Biochemist: The target is the ribosomal subunit interface protein from Phyllobacteriaceae.

Target sequence: MKITPQIRFRGMEPSPSVEEVIHERIGRLARFDDRITSCNVVVEAPHRHGHRGKIYHVRVDITVPGREIVAGRESEENHAHEDVYVAIRDSFNAAQRQLEDVARKMSGHRVKPHPETHHGTVVRLVPEEGFGFISGPDGREFFFRRESMASDSQWETLAVGNEVRFAEHEGEKGPYASAVMPA

Starting minibinder: SLTPAEEDREFYVFIGVLRAMERAGVDLDRLTLDEVAAGLRDLRRRYPSFSEASVRRIAARMRRIVERQ

Structural biologist: Every structure and effect on binding here is computed rather than measured.

Biochemist: Our reference is the best design so far, initially the starting binder. Is Leu18Val/Arg19Lys/Ile65Leu favourable for binding?

Structural biologist: In the binder's first helix, Leu18 grazes the target, while Arg19 pairs with target Asp83 and lies against Tyr85. Its third-helix Ile65 covers target Pro16, Ser17 and Glu20. The prediction is strongly unfavourable, with no reliable pose. These conservative swaps suggest that exact shape matters, though none is isolated.

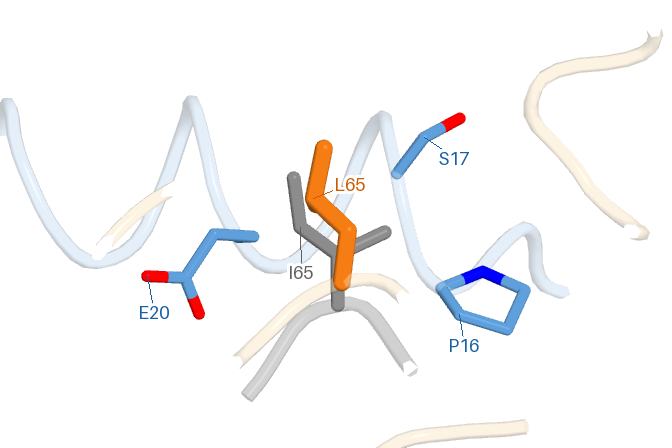
Ile65Leu beside target Pro16, Ser17 and Glu20, with the old side chain gray, the new orange and target residues blue. Each close-up shows one of several predicted models, with close polar atoms joined by dashes; the discussion ignores those that don't recur across predictions.

Biochemist: How would Arg9Gln/Arg56Ala change the interaction?

Structural biologist: Neither arginine, in the first and third helices respectively, touches the target consistently. Predicted binding hardly changes. The replacements make no steady contact either, so both charges seem dispensable here.

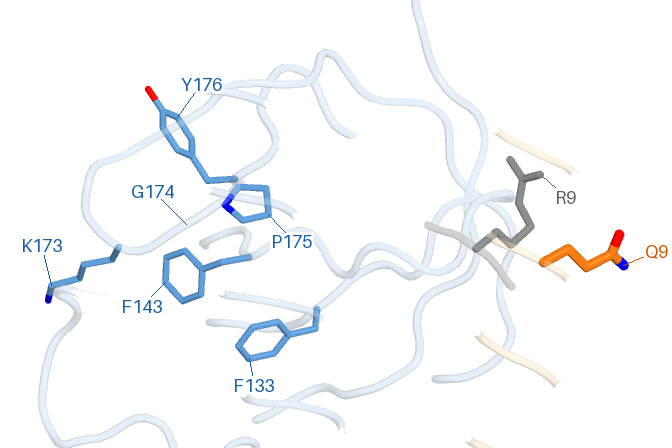
Arg9Gln with target Phe133, Phe143 and Lys173 through Tyr176.

Biochemist: How does Asp8Pro/Glu22Asp compare with the reference?

Structural biologist: In the first helix, binder Asp8 forms a salt bridge with target Arg28, and binder Glu22 brushes target Tyr85. Predicted affinity falls far short, and the placement is uncertain. Proline may disrupt the helix, since it cannot donate a backbone hydrogen bond.

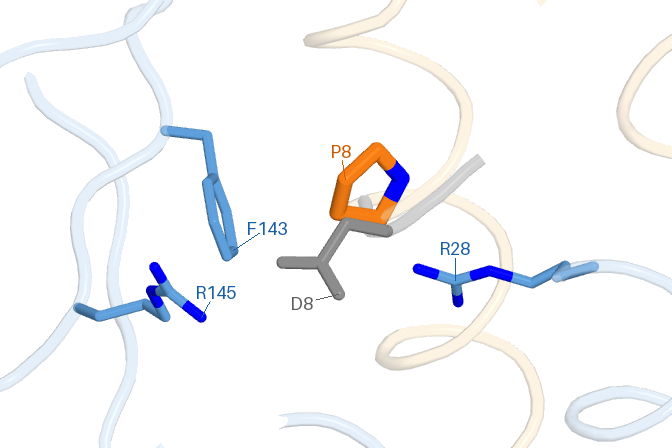
Asp8Pro with target Arg28, Phe143 and Arg145.

Biochemist: Is Ala5Trp/Asp29Thr favourable or unfavourable?

Structural biologist: Binder Ala5 has no steady partner, while loop residue Asp29 hydrogen-bonds to target Ser15 and touches Pro16. The pair is predicted to be unfavourable. No dependable pose emerges, but threonine may be a poor substitute for the carboxylate as a hydrogen-bond acceptor.

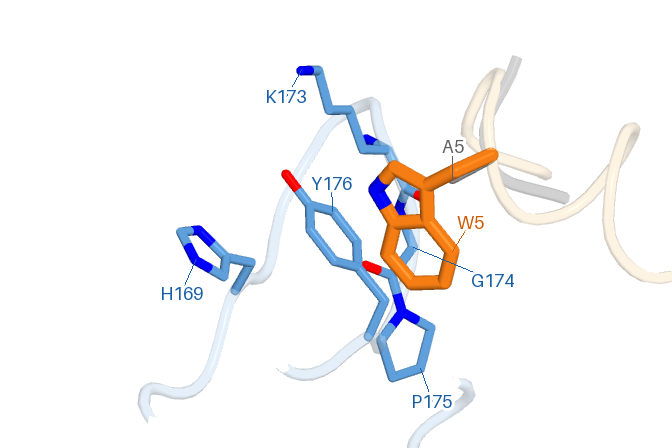
Ala5Trp with target His169 and Lys173 through Tyr176.

Biochemist: What would Asp8Leu/Asp29Phe do to the interaction?

Structural biologist: These aspartates engage target Arg28 and Ser15, respectively. Replacing them is expected to weaken binding greatly. The binder has no convincing placement, perhaps because hydrophobic side chains can supply neither polar contact.

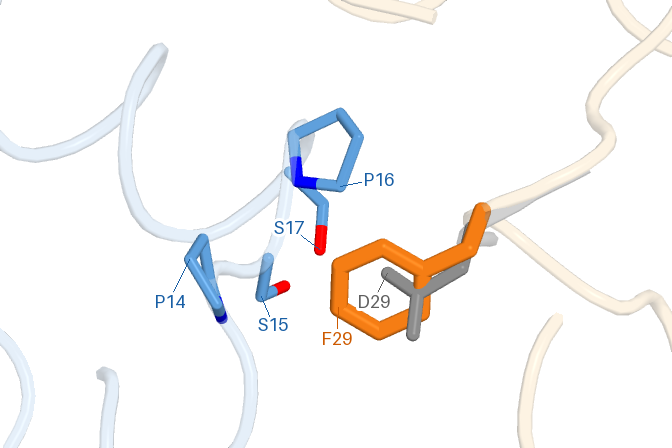
Asp29Phe beside target Pro14, Ser15, Pro16 and Ser17.

Biochemist: How does Ser49Gly/Phe50Val/Arg61Ala compare in affinity?

Structural biologist: Binder loop residues Ser49 and Phe50 lack steady target contacts. Its third-helix Arg61 lies against target Glu20 and bridges to Glu24. The mutant is predicted to outperform the reference by far, and replaces it. Ala61 still touches both glutamates. Binder Pro4 and Glu7 gain target Phe32, and binder Glu10 reaches target Arg28, which loses its bridge to binder Asp8. A smaller side chain or altered loop may let the helices seat better, but I cannot separate the mutations.

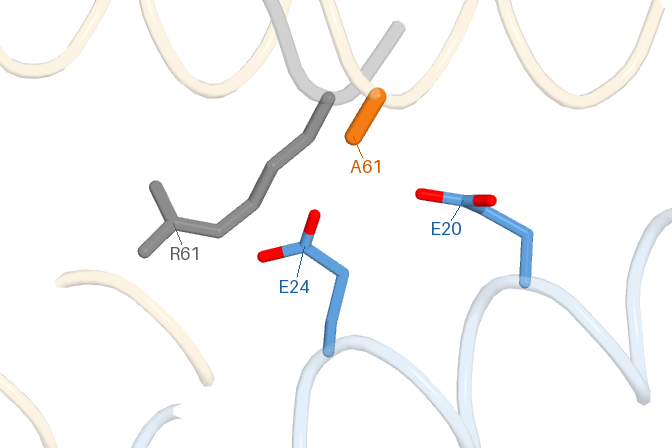
Arg61Ala beside target Glu20 and Glu24.

Biochemist: On that new reference, is Leu28Ala/Ile65Lys/Arg68Gly favourable?

Structural biologist: Binder Leu28 touches target Tyr85. Binder Ile65 and Arg68 cover the target helix around Pro16 and Glu20, the arginine pairing with that glutamate. The prediction is very unfavourable, without a trustworthy pose. Lost packing, a lost salt bridge and glycine's flexibility could all contribute.

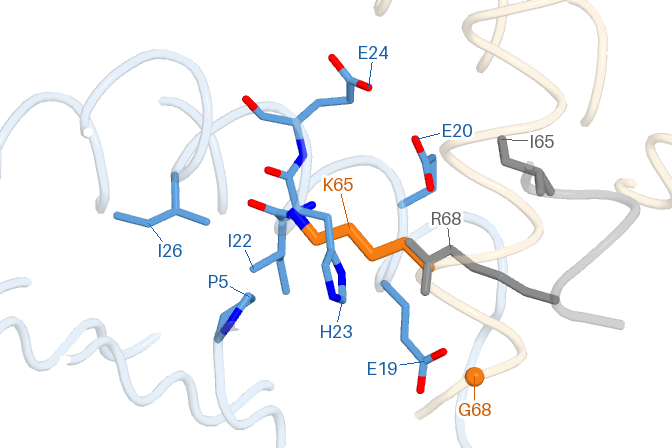
Arg68Gly and Ile65Lys with target residues including Glu19, Glu20, His23 and Glu24.

Biochemist: How would Arg23Tyr/Ile65His affect the interaction?

Structural biologist: Binder Arg23 has no regular partner, whereas Ile65 rests on target Pro16, Ser17 and Glu20. Modelled binding weakens sharply, leaving the geometry unresolved. Leucine, lysine and histidine at 65 all accompany large losses, suggesting a preference for isoleucine's shape, although each comes with other mutations.

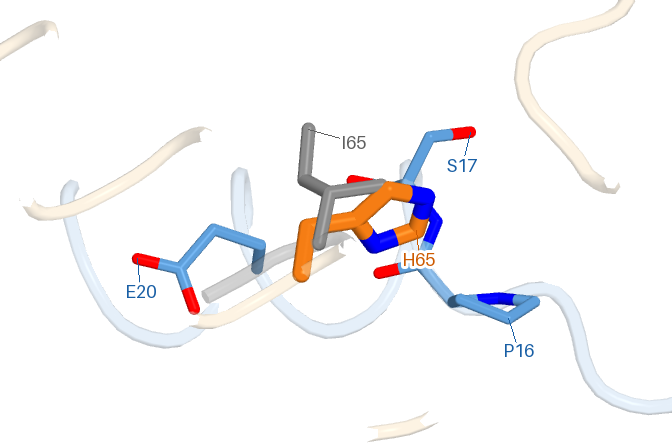
Ile65His beside target Pro16, Ser17 and Glu20.

Biochemist: How does Glu7Asp/Ile15Trp measure up?

Structural biologist: Binder Glu7 bridges to target Arg28 and Arg31, and binder Ile15 nestles against target Val21, Tyr85 and Arg89. Predicted affinity falls short of the reference. The binder shifts, and its Asp7 lacks both bridges, instead contacting the region around target Lys173. Binder Trp15 keeps the old partners and hydrogen-bonds to target Glu129. A shorter acid and a bulkier ring may displace the helix, so new contacts need not help.

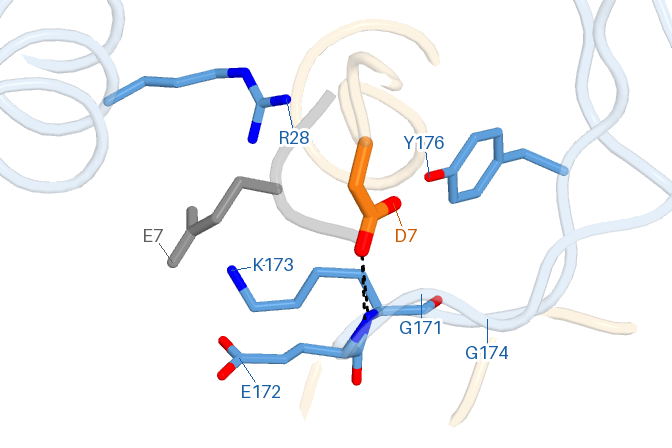
Glu7Asp with target Arg28, Gly171 through Gly174, and Tyr176.

Biochemist: Is Arg23Lys/Asp29Ile/Arg68Leu favourable or unfavourable?

Structural biologist: Binder Arg23 has no steady contact, but Asp29 hydrogen-bonds to target Ser15 and Ser17, and binder Arg68 pairs with target Glu20. The computed effect is strongly unfavourable. No clear pose remains, plausibly because isoleucine and leucine cannot replace those polar links.

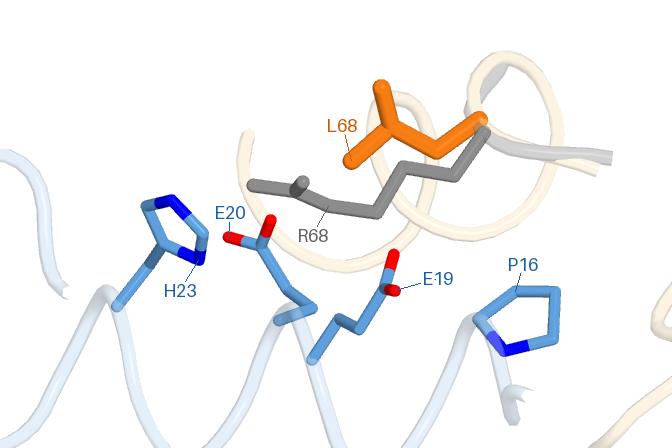
Arg68Leu beside target Pro16, Glu19, Glu20 and His23.

Biochemist: How would Phe11Tyr/Ile15Trp change binding?

Structural biologist: Binder Phe11 sits among target Val21, Glu24, Arg25, Arg28 and Arg89. One turn along, binder Ile15 shares the valine and Arg89. Binding is predicted to weaken greatly, with no settled arrangement. An added hydroxyl and a large indole may overcrowd this patch.

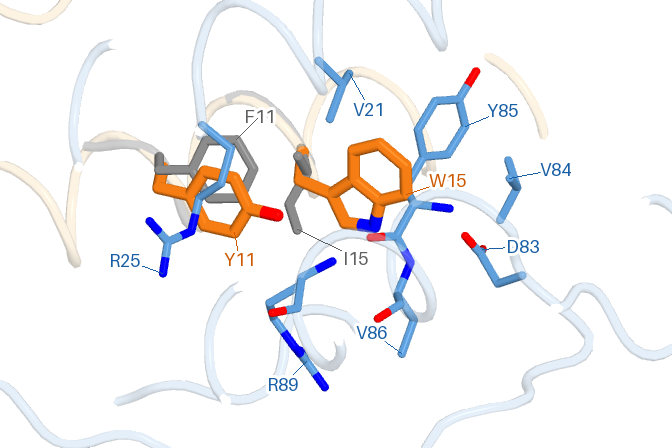
Phe11Tyr and Ile15Trp with target residues including Val21, Arg25, Tyr85 and Arg89.

Biochemist: Where does Leu2Arg/Tyr12Asp/Gly16Ala stand against the reference?

Structural biologist: Binder Leu2 and Gly16 only skim the target, while Tyr12 contacts target Arg89, Phe131 and Arg145 and hydrogen-bonds to Asn93. Predicted affinity closely matches the reference, which stays. In a shifted pose, binder Asp12 pairs with target Arg89, but binder Arg2 approaches target Arg31, and packing against target Phe32 is lost. Attraction at one site may offset repulsion at the other.

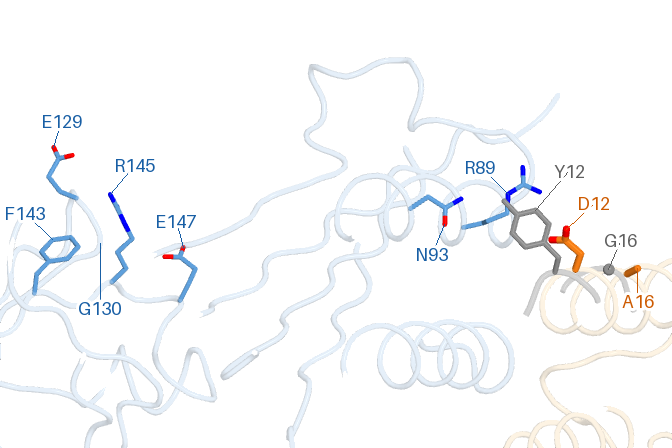
Tyr12Asp and Gly16Ala with target residues including Arg89, Asn93, Glu129 and Arg145.

Biochemist: Is Arg9Gln/Gly49Ser favourable?

Structural biologist: Binder Arg9 now lies against target Phe133 and Phe143, while binder Gly49 has no steady contact. The prediction is very unfavourable. Binder Gln9 merely grazes target Phe131, and binder Glu10 loses target Arg28. Arg9Gln appears harmless in the earlier pair, so either the arginine matters in this background or glycine helps indirectly through loop shape.

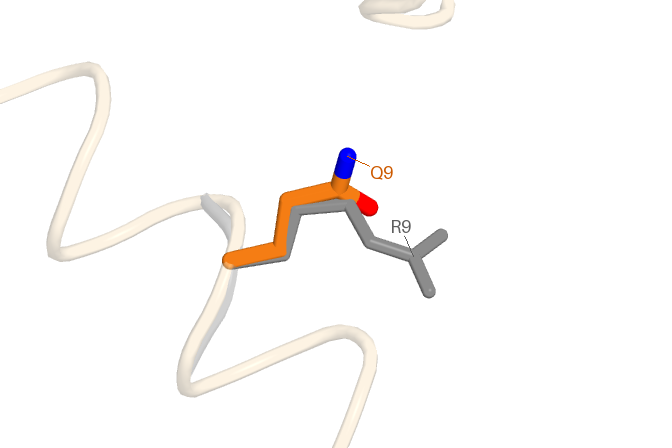
Arg9Gln, with no target residue near enough to draw.

Biochemist: What would Thr3Trp/Ala20Tyr do to the interaction?

Structural biologist: Thr3, near the binder's amino terminus, touches target Lys173, and binder Ala20 has no lasting partner. Binding is expected to stay about the same, so neither is kept. The tyrosine finds no partner, while the tryptophan reaches target Phe32, Asp33, Gln96 and Glu100. The contacts don't explain why that brings no gain.

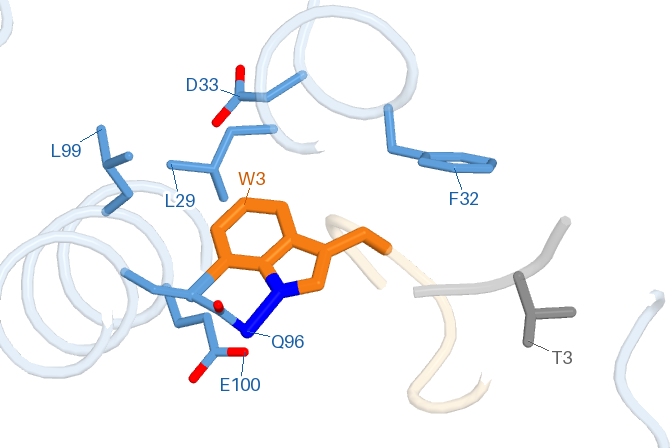
Thr3Trp with target residues including Phe32, Asp33, Gln96 and Glu100.

Biochemist: How does Phe11Val/Arg19Ala compare?

Structural biologist: Binder Phe11 spans the patch around target Val21, and binder Arg19 bridges to target Asp83 and Glu129 while touching Tyr85 and Val86. Computed affinity falls far below the reference, with no credible pose. Both replacements are probably too short to reach across those surfaces.

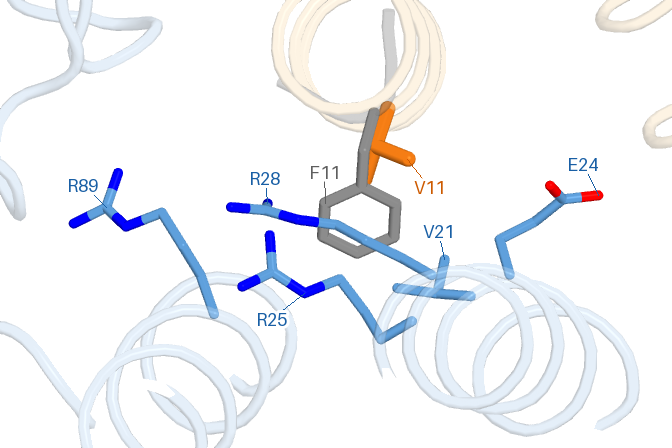
Phe11Val with target Val21, Glu24, Arg25, Arg28 and Arg89.

Biochemist: Is Tyr12Asp/Glu22Lys favourable or unfavourable?

Structural biologist: Binder Tyr12 leans on target Arg89, Phe131 and Arg145, and binder Glu22 sits near the like-charged target Asp83. The pair is predicted to be favourable and is carried forward. Binder Asp12 bridges to target Arg89, while binder Lys22 just brushes target Tyr85. Better charge matching is the likely reason. Tyr12Asp also occurs in a neutral mutant, so it cannot take the credit alone.

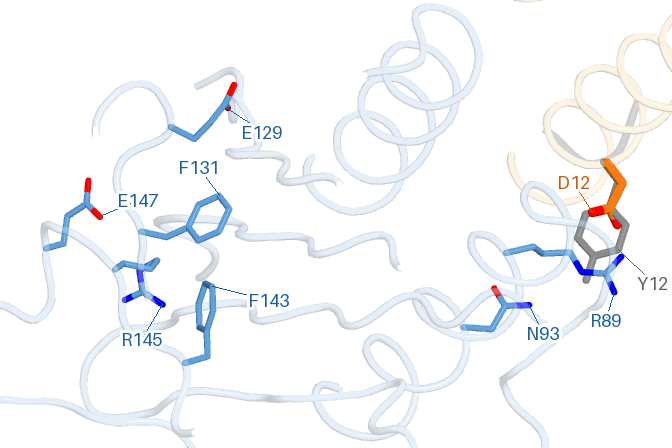
Tyr12Asp with target residues including Arg89, Asn93, Phe131 and Arg145.

Biochemist: Which design ranks highest overall?

Structural biologist: The one carrying Tyr12Asp/Glu22Lys/Ser49Gly/Phe50Val/Arg61Ala, with a confidently modelled interface and far better predicted binding than the start.

Its sequence: SLTPAEEDREFDVFIGVLRAMKRAGVDLDRLTLDEVAAGLRDLRRRYPGVSEASVRRIAAAMRRIVERQ

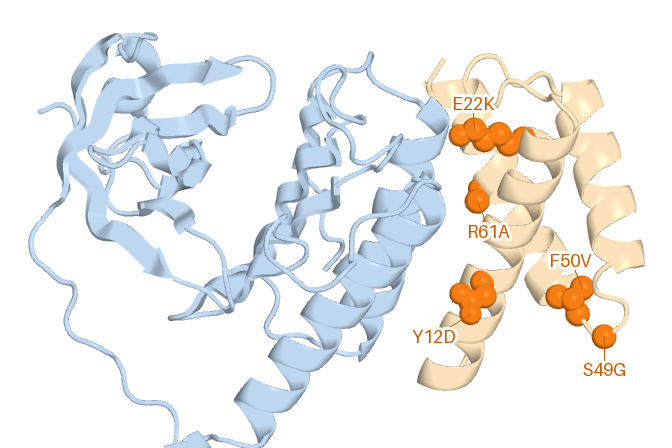
The whole complex, with the target pale blue, the binder pale orange and side chains differing from the start as orange spheres.

Biochemist: What does this target want from a binder?

Structural biologist: The predictions favour a hydrophobic centre, binder Phe11 and Ile15, against target Val21, surrounded by complementary charges. That means binder glutamates at 7 and 10 for target Arg28, aspartate at 12 for target Arg89, and arginine at 19 for target Asp83. They also favour binder Asp29 for target Ser15 and Ser17, and binder Arg64, Ile65 and Arg68 around target Glu20. Smaller residues at binder positions 49, 50 and 61 are favoured as a set.

Because the mutations come in groups, the cautions are inferences. The predictions argue against resizing the hydrophobic centre, putting proline in the first helix, replacing binder Ile65, stripping polar groups from positions 19, 29 or 68, and placing like charges face to face.